# Fitting an antibody to translation initiation factor IF-1, swap by swap

The surface covered here is a greasy patch with a polar rim. Strand residues of the target supply Ile6, Ile8, Leu25 and Leu56, with Gln29 among them. Loops around them add Asp4, Glu26, Ser27, Pro58, Tyr59, Leu61 and Gln62. The target is bacterial translation initiation factor IF-1, a small protein that helps the ribosome begin protein synthesis.

The structures and binding effects described here are all computed predictions; none has been measured.

Target sequence: MAKDAIKIRAKVKEIYSTDEYLVTLESGQDIKANISGKMRVNRIRILPGDEVDVELSPYNLQRGRITYRHNR

The binder is an antibody Fv, a heavy and a light variable domain, numbered sequentially along each chain.

Starting design: VH: QVQLVQSGAEVKKPGSSVKVSCKSSGGSLLNARLSWVRQAPGQGLDWMGGIILMILYTAYAQKFQGRVTISADIFSNTAYMELNSLTSEDTAVYFCARSNVLNKSIYYDVWGQGTTVTVSS VL: QSALTQPPAVSGTPGQRVTISCSGSDSKIAGLDINWYQQFPGTAPKLLIYSNNKRPSVVPDRFSGSKSGTSASLAISGLQSEDEAEYYCAAHIDAGMRLVFGGGTQLTVL

The predicted pose of the binder on its target:
């Protein structure tokens, strides 16, 4: 139950803060996303245009959590 | 007011395929979680699969995996369910149902009228 | 074989309060949102209760839902002849993408 997460690919559109981003889904929809605690601790730098993995709750598709940054 | 209108009844032979359409009016399928549910005569509701178009995600019930394809065309605002390799056990009424992805929980408050598919030789 | 178990039938008389149970095959449904659907013969299901105990505005307040750790319940107070229908509980599992229905309960109004 607590392990239910949807994992998708998205592209970073805008940076709101060190913790909060706007990402574009393959559907063209934009959602807000925060970076994971692991990525923050590892100081992973995310820039507009980066492709990222995003986890979504099935019960809140309007906000995600960035868990990985893919190489360009 | 969101409405779902399904394609008409079909009579099919065993081994063939059927594709049922579900057109949404009054609301975009991008804001929808859409499920397909069937009901054989005298039987209960049987979930077949669904799609969340916003995230391009589909899921299928295990018993239909490999035989069912669920898709949607946002341009026409229409979802489709295609069931292959039909047998007489696939004779049922097929419903589409919609849940708004913006809701805090998942529930289906809009249903299509149902499409009767009869499979007979 | 449904993960949600309902009695196949219940009955009552006009004015009575009846309940329909829905229990999970695992020992916990406490983490699941249970929905209830009403279905008349030859028609599509209609949402009756969502999120365990919430009621759409079009549904009369004599319909109510509740959930305890091992089961959910639909209660119909002031039973009327038009309440004669099939009732299904439902839940989402596996990342919220899979919808599971109970086997259904036929309510007969005597």
């Amino acid at each position: 139950m607590a392990k239910d997460a949807i994992k998708i690919r998205a592209k970073v559109k805008e940076i709101y803060s060190t913790d909060e981003y706007l990402v574009t889904l393959e559907s063209g929809q934009d959602i807000k996303a925060n970076i994971s605690g692991k990525m923050r601790v590892n100081r992973i730098r995310i820039l507009p245009g980066d492709e990222v993995d995003v986890e979504l709750s099935p019960y809140n598709l309007q906000r995600g959590r960035i868990t990985y940054r893919h190489n360009r | 007011q969101v409405q779902l209108v399904q394609s008409g009844a079909e009579v099919k032979k065993p081994g063939s395929s059927v594709k049922v359409s579900c057109k949404s009016s009054g609301g975009s399928l991008l804001n929808a979680r859409l499920s397909w549910v069937r009901q054989a005569p005298g039987q209960g509701l049987d979930w077949m699969g669904g799609i969340i178009l916003m995230i391009l995600y589909t899921a299928y019930a295990q018993k239909f995996q490999g035989r069912v394809t669920i898709s949607a065309d946002i341009f026409s605002n229409t979802a489709y369910m295609e069931l292959n390799s039909l047998t007489s056990e696939d004779t049922a009424v097929y419903f589409c149902a919609r849940s708004n992805v913006l809701n805090k929980s998942i529930y289906y408050d809009v249903w299509g009228q149902g499409t009767t598919v009869t499979v007979s030789s | 074989q449904s993960a949600l178990t309902q009695p196949p039938a219940v009955s009552g008389t006009p004015g009575q309060r009846v309940t329909i149970s829905c229990s999970g095959s695992d020992s916990k449904i406490a983490g699941l949102d249970i929905n209830w659907y009403q279905q008349f013969p030859g028609t599509a299901p209609k949402l009756l209760i969502y999120s365990n105990n919430k009621r759409p505005s079009v549904v009369p307040d004599r319909f109510s839902g509740s959930k305890s750790g091992t089961s959910a319940s639909l209660a119909i107070s002031g039973l009327q002849s038009e309440d004669e229908a099939e009732y299904y509980c439902a839940a989402h599992i596996d990342a919220g993408m899979r919808l599971v229905f109970g086997g259904g309960t036929q309510l007969t109004v005597l």

At the start, heavy Met54 and Ile55, in the second heavy loop (CDR-H2), cover much of the greasy patch. Heavy Arg33 hydrogen-bonds to the backbone of Pro58, and the light chain touches the target's first few residues. Each variant below is built on the running best, which changes only when a variant is predicted to beat it.

## Heavy L102F + S105N

Problem: Could you give a verdict on heavy L102F + S105N, both in CDR-H3: a help, a hindrance, or neither for binding the target?

Solution: Neither, really; predicted binding is about the same, and the running best stays as it was. Leu102 packs against the target's Gln62, and so does Phe102. Ser105 only grazes Tyr59, and Asn105 finds no steady partner. Trading one greasy side chain for another beside a polar glutamine probably changes little.

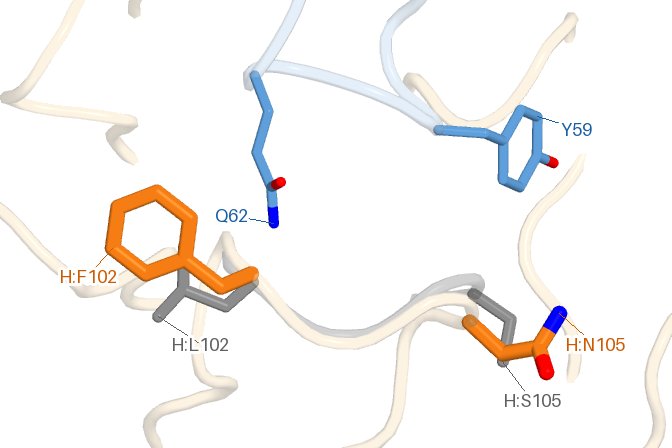
Heavy L102F + S105N near target Tyr59 and Gln62, with old side chains in gray, new ones in orange and target residues in blue. Throughout, dashed lines are the polar contacts of just the one model drawn; the text counts only contacts that most of the models share.

## Heavy M54F

Problem: Heavy M54F goes into CDR-H2, over the greasy patch. What happens to binding?

Solution: Binding is predicted to increase, and Phe54 joins the running best. Met54 packs on Leu25, Gln29 and Leu61, while its backbone hydrogen-bonds to Ser27. Phe54 keeps all of that and adds Ile31 and Gln62, although nearby heavy Ile52 loses its packing on Leu61. The likely reason is that a broad aromatic ring covers more of this largely nonpolar surface.

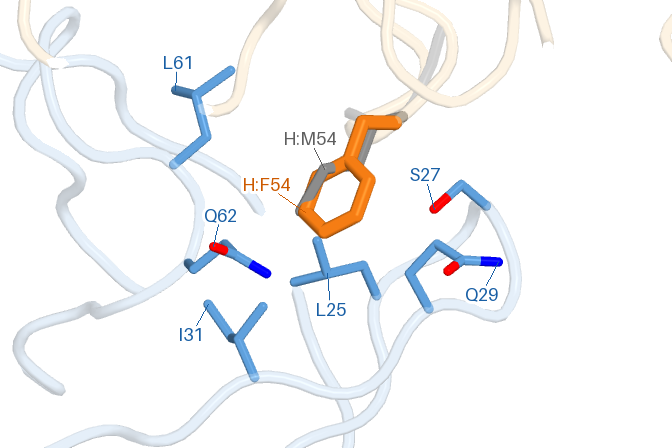
Heavy M54F beside target Leu25, Ser27, Gln29, Ile31, Leu61 and Gln62.

## Heavy N103V

Problem: Assume heavy N103V is introduced in CDR-H3. Is binding to the target predicted to drop?

Solution: No, it's predicted to rise, and Val103 is carried forward. The contacts don't say why. Asn103 just grazes Tyr59, Val103 does the same, and heavy Phe54 even loses its packing on Gln62. Any benefit probably comes from something other than direct contact with the target.

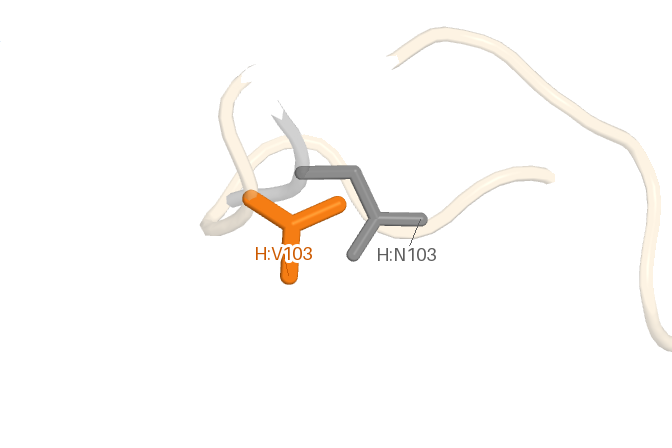
Heavy N103V, with no target residue close enough to be drawn.

## Heavy L53P + L56A

Problem: What is the verdict on heavy L53P + L56A, two swaps in CDR-H2: a help, a hindrance, or neither?

Solution: A help, by prediction, and both swaps enter the running best. Residue 53 lightly touches Ser27 before and after. Residue 56 packs on Glu26 and Ser27 either way. One possible reason is that small Ala56 leaves less greasy bulk beside a charged and a polar residue than Leu56 did. Since the swaps arrive together, their shares can't be separated.

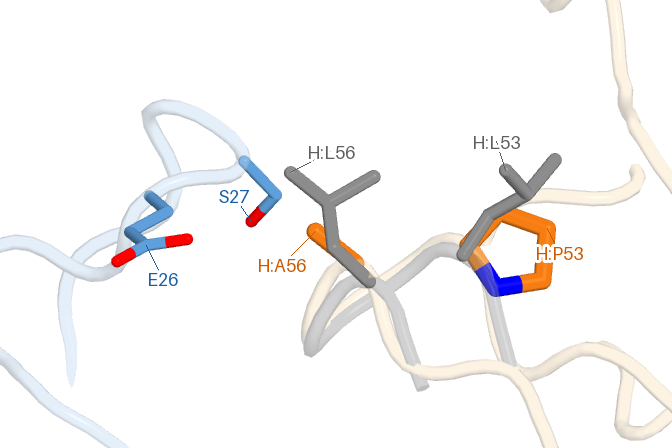
Heavy L53P + L56A near target Glu26 and Ser27.

## Heavy L102N

Problem: Position 102 in CDR-H3 comes up again, this time as heavy L102N. What happens to binding?

Solution: Binding is predicted to increase, so Asn102 is kept. In the running best, Leu102 has only a glancing touch on Gln62. The side chain of Asn102 instead hydrogen-bonds to the backbone of Leu61. A polar side chain probably suits this spot because it can pair with exposed backbone, which leucine cannot do.

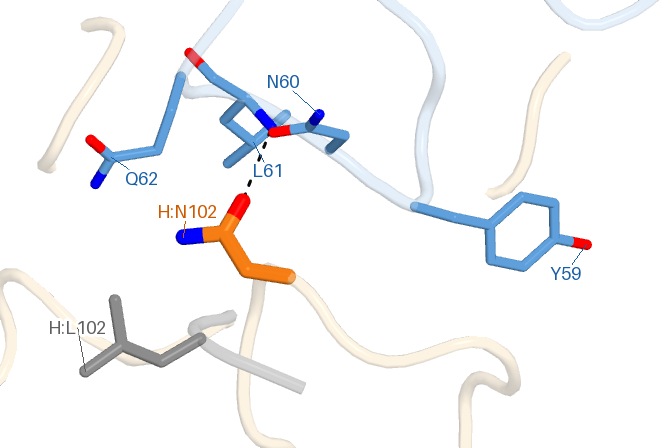
Heavy L102N near target Tyr59, Asn60, Leu61 and Gln62.

## Heavy L30W

Problem: Assume heavy L30W is introduced in CDR-H1. Is binding predicted to drop?

Solution: Yes, and by a lot, so Leu30 stays. The contacts alone would suggest otherwise: Leu30 packs on Gln29, while Trp30 packs on both Gln29 and Ser27. Heavy Ile52 also gains packing on Leu61, and heavy Asn102 on Gln62. Perhaps tryptophan's bulk carries a cost that this contact list doesn't show.

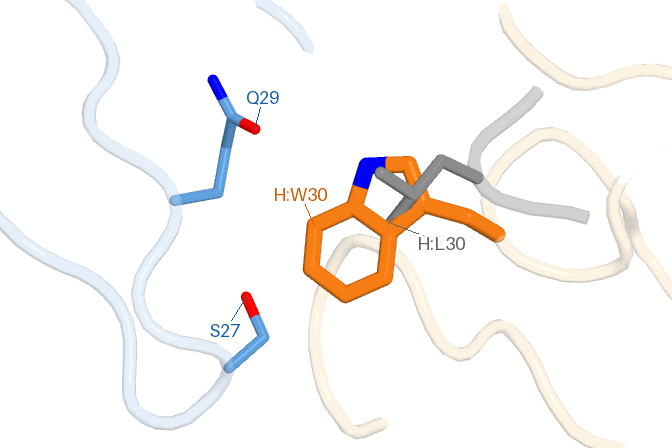
Heavy L30W beside target Ser27 and Gln29.

## Heavy F54V

Problem: Give a verdict on heavy F54V, which trades the ring in CDR-H2 for a small greasy side chain: a help, a hindrance, or neither?

Solution: A hindrance, and a large one by prediction; Phe54 stays. Val54 keeps the backbone hydrogen bond to Ser27 and the packing on Gln29, but loses Ile31, Leu61 and Gln62. The hydrogen bond from heavy Asn102 to the Leu61 backbone goes too. Valine is greasy enough, but probably too small to cover the patch.

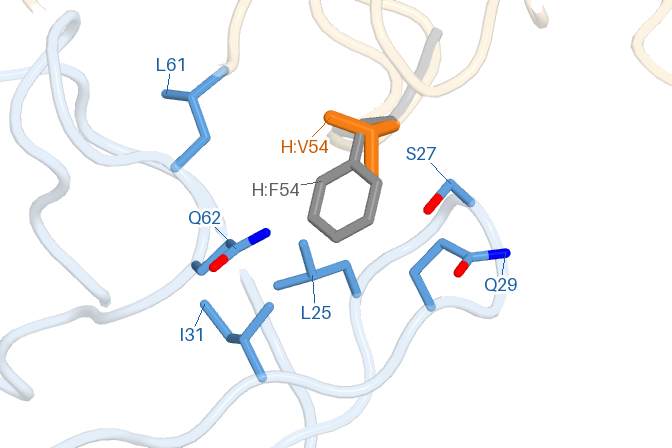
Heavy F54V near target Leu25, Ser27, Gln29, Ile31, Leu61 and Gln62.

## Heavy F54Q + I55P

Problem: Heavy F54Q + I55P alters two neighbors at the center of CDR-H2. What happens to binding?

Solution: Binding is predicted to fall sharply, and neither swap is kept. Phe54 and Ile55 together cover Ile6, Leu25, Gln29, Ile31, Leu56, Leu61 and Gln62. In the variant, neither new side chain can be placed reliably. Losing that much nonpolar cover is a likely cause, though the pair can't tell us which swap hurts more.

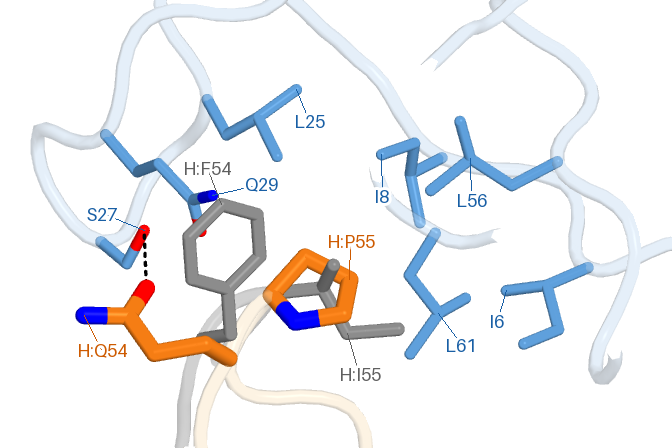
Heavy F54Q + I55P near target Ile6, Ile8, Leu25, Ser27, Gln29, Leu56 and Leu61.

## Heavy A56H

Problem: Assume heavy A56H is introduced in CDR-H2, beside the target's Glu26. Is binding predicted to drop?

Solution: Yes, predicted to drop, and far; Ala56 remains. Ala56 packs on Glu26 and Ser27, whereas His56 holds on to Ser27 alone. Histidine might seem a good match for an acidic neighbor, but no contact with Glu26 appears. Its larger size may simply be a poor fit here.

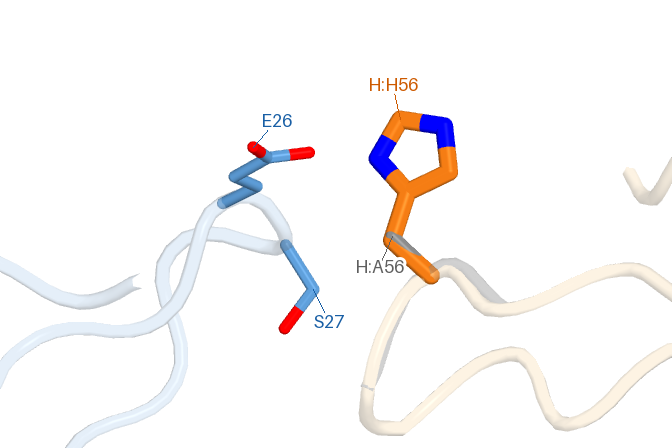
Heavy A56H beside target Glu26 and Ser27.

## Heavy A56Y + V101W

Problem: What's the verdict on heavy A56Y + V101W, which puts large aromatics in CDR-H2 and CDR-H3: a help, a hindrance, or neither?

Solution: A hindrance, with a large predicted loss, so both residues revert. Tyr56 loses Glu26 and keeps Ser27. Trp101 holds Leu61, as Val101 does, and adds Gln62, while heavy Ile52 gains Leu61. Against that, heavy Asn102 loses its hydrogen bond to the Leu61 backbone. Added bulk may be crowding the interface, but the blame can't be divided between the two.

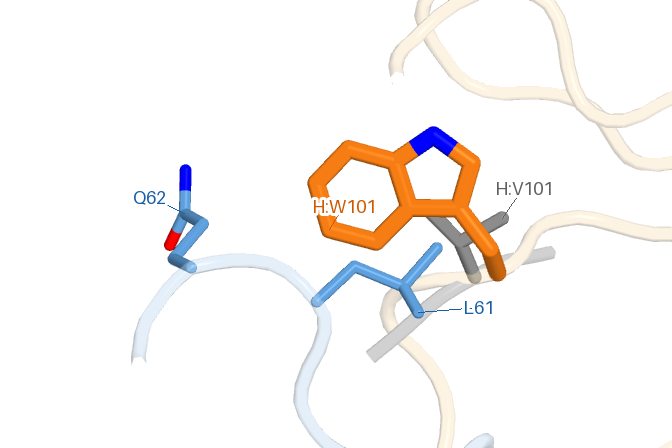
Heavy V101W, from this double variant, near target Leu61 and Gln62.

## Heavy F54T

Problem: Heavy F54T places a small, partly polar side chain over the greasy patch. What happens to binding?

Solution: Binding is predicted to decrease greatly, and Phe54 stays again. Thr54 retains the backbone hydrogen bond to Ser27 but none of the packing on Gln29, Ile31, Leu61 and Gln62. That backbone bond is evidently not enough by itself in the model; the ring's nonpolar cover seems to matter too.

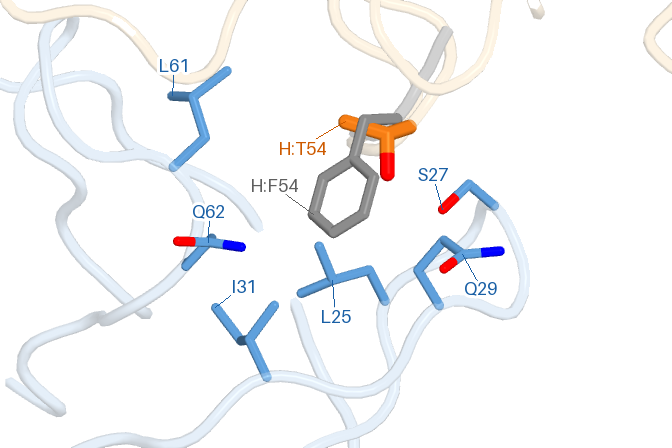
Heavy F54T near target Leu25, Ser27, Gln29, Ile31, Leu61 and Gln62.

## Heavy I52R

Problem: Assume heavy I52R is introduced in CDR-H2. Is binding predicted to drop?

Solution: Yes, steeply, so Ile52 is retained. Ile52 makes only slight contact with Leu61, yet Arg52 has no dependable position at all. A long, charged side chain is probably unwelcome next to so many nonpolar residues.

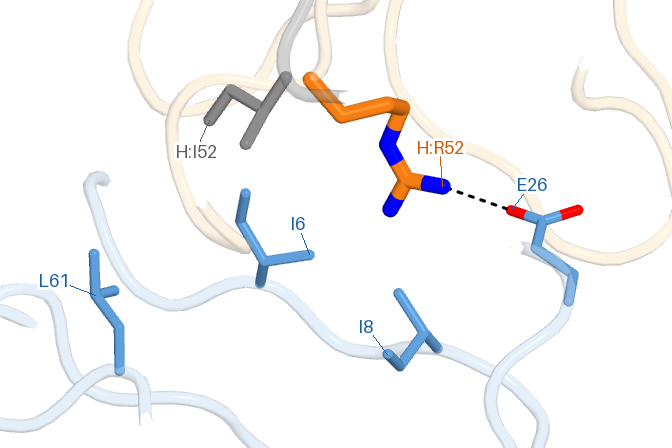
Heavy I52R near target Ile6, Ile8, Glu26 and Leu61.

## Heavy P53G

Problem: Could you judge heavy P53G, which strips the side chain from this CDR-H2 position: a help, a hindrance, or neither?

Solution: A hindrance, and a large one by prediction; Pro53 stays. Both residues merely brush Ser27, so the contacts leave the size of the loss unexplained.

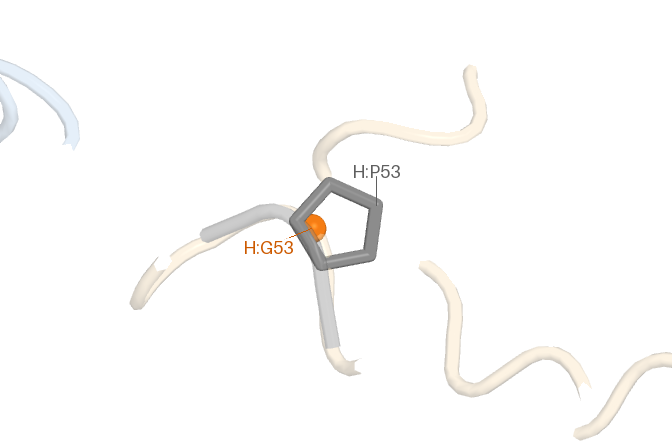
Heavy P53G, with no target residue close enough to be drawn.

## Heavy L30F

Problem: Heavy L30F offers a smaller aromatic than tryptophan at the same CDR-H1 position. What happens to binding?

Solution: Binding is predicted to decrease, again by a lot, and Leu30 holds its place. Phe30 packs on Gln29 just as Leu30 does, so the contacts don't account for the result. Together with L30W, it suggests that aromatic side chains are disfavored here.

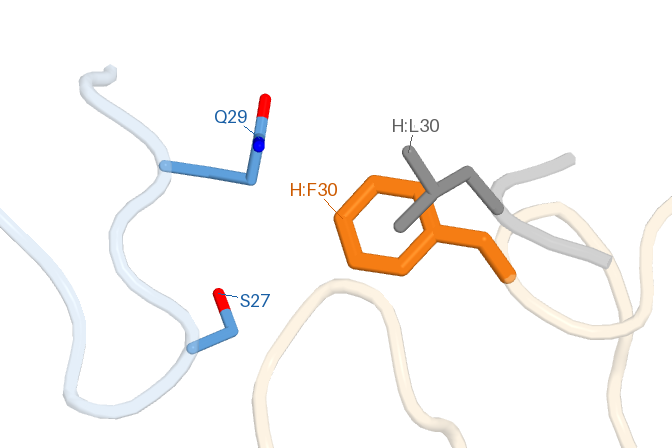
Heavy L30F beside target Ser27 and Gln29.

## Heavy R33T

Problem: Assume heavy R33T is introduced in CDR-H1. Is binding predicted to drop?

Solution: Yes, by a wide margin, so Arg33 is kept. Its side chain hydrogen-bonds to the Pro58 backbone, while Thr33 makes no steady contact. Heavy Asn102 gains a backbone-to-backbone bond with Pro58, but light Met97 loses Ile6, and light Asp94 ends up near Asp4, another negative charge. Threonine is probably too short to replace arginine's reach.

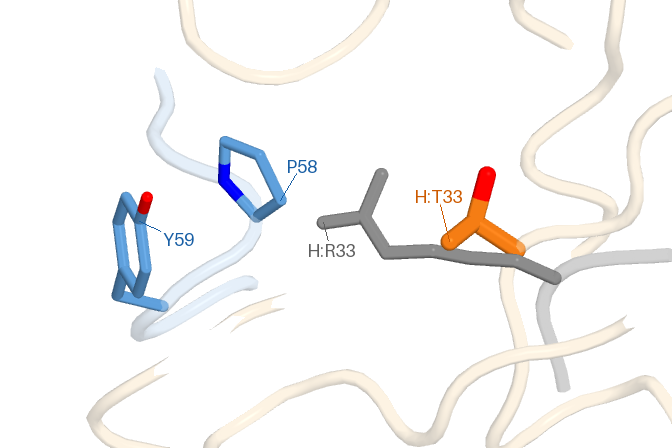
Heavy R33T near target Pro58 and Tyr59.

## Light A95S + M97R

Problem: What's the verdict on light A95S + M97R, both in CDR-L3: a help, a hindrance, or neither?

Solution: A hindrance, and predicted to be a large one; neither swap is kept. On paper the contacts improve. Ser95 keeps Asp4 and hydrogen-bonds to its backbone, though it loses Ala5. Arg97 keeps Ile6, adds Asp4 and hydrogen-bonds to the Ala5 backbone. Nothing in these contacts explains the loss, and the two swaps can't be told apart.

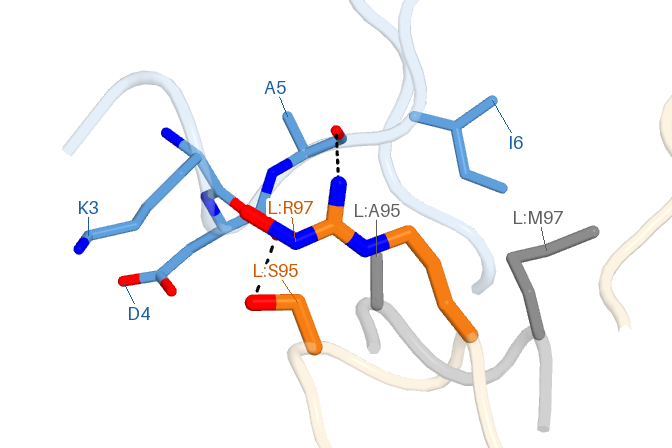
Light A95S + M97R near target Lys3, Asp4, Ala5 and Ile6.

## Light M97T

Problem: Light M97T puts a smaller, more polar side chain at the same CDR-L3 position. What happens to binding?

Solution: Binding is predicted to increase, and Thr97 joins the running best. Met97 and Thr97 both pack on Ile6, so the contact list shows no clear cause. A compact side chain may be all this spot needs.

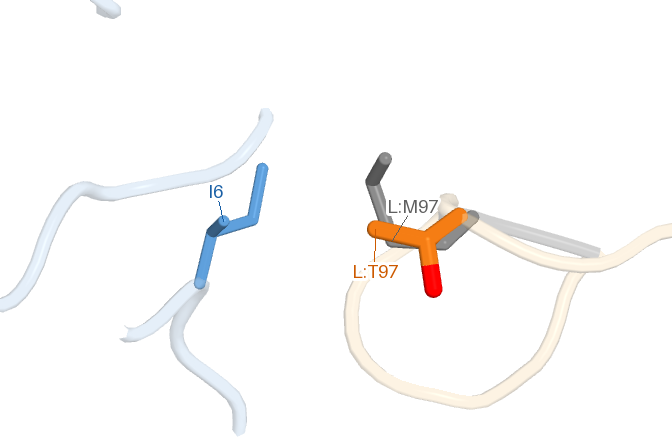
Light M97T beside target Ile6.

## The overall best

The last running best is the overall best, predicted to bind far better than the starting design. It combines heavy M54F, L53P, L56A, L102N and N103V with light M97T.

Final design: VH: QVQLVQSGAEVKKPGSSVKVSCKSSGGSLLNARLSWVRQAPGQGLDWMGGIIPFIAYTAYAQKFQGRVTISADIFSNTAYMELNSLTSEDTAVYFCARSNVNVKSIYYDVWGQGTTVTVSS VL: QSALTQPPAVSGTPGQRVTISCSGSDSKIAGLDINWYQQFPGTAPKLLIYSNNKRPSVVPDRFSGSKSGTSASLAISGLQSEDEAEYYCAAHIDAGTRLVFGGGTQLTVL

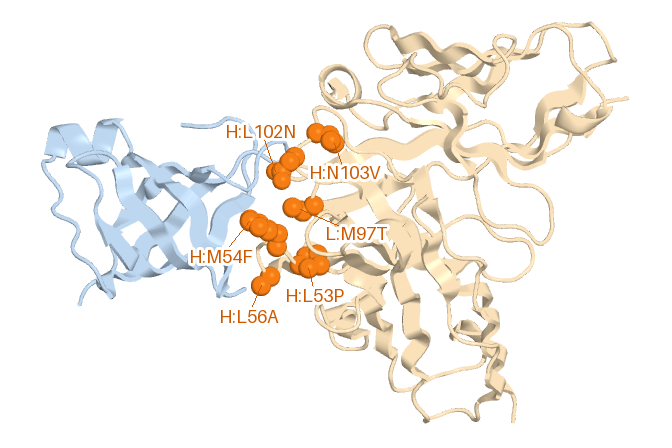
The whole final complex, with the target in pale blue, the binder in pale orange and the side chains that differ from the start as orange spheres.

## What this target wants from a binder

The predictions favor a broad, greasy center. Heavy position 54 wants a large aromatic: phenylalanine beats methionine, while valine and threonine fall far behind. Ile55 covers Ile6, Ile8, Leu25, Leu56 and Leu61 beside it, and is best left greasy, though its only test was paired with a swap at 54. Arginine at 52 is to be avoided.

Around that center, reach and polarity count. Arg33 is worth keeping for the Pro58 backbone, and Asn102 for the backbone of Leu61. Near Glu26 and Ser27, position 56 favors small alanine over histidine, and probably over tyrosine, which was tried only in a pair.

Some preferences lack a visible cause: leucine over aromatics at 30, proline over glycine at 53, valine over asparagine at 103, and threonine over methionine at light 97. They also carry a warning, since the L30W and A95S + M97R variants gained contacts and were still predicted to bind far worse. Counting contacts is not enough to choose a swap here.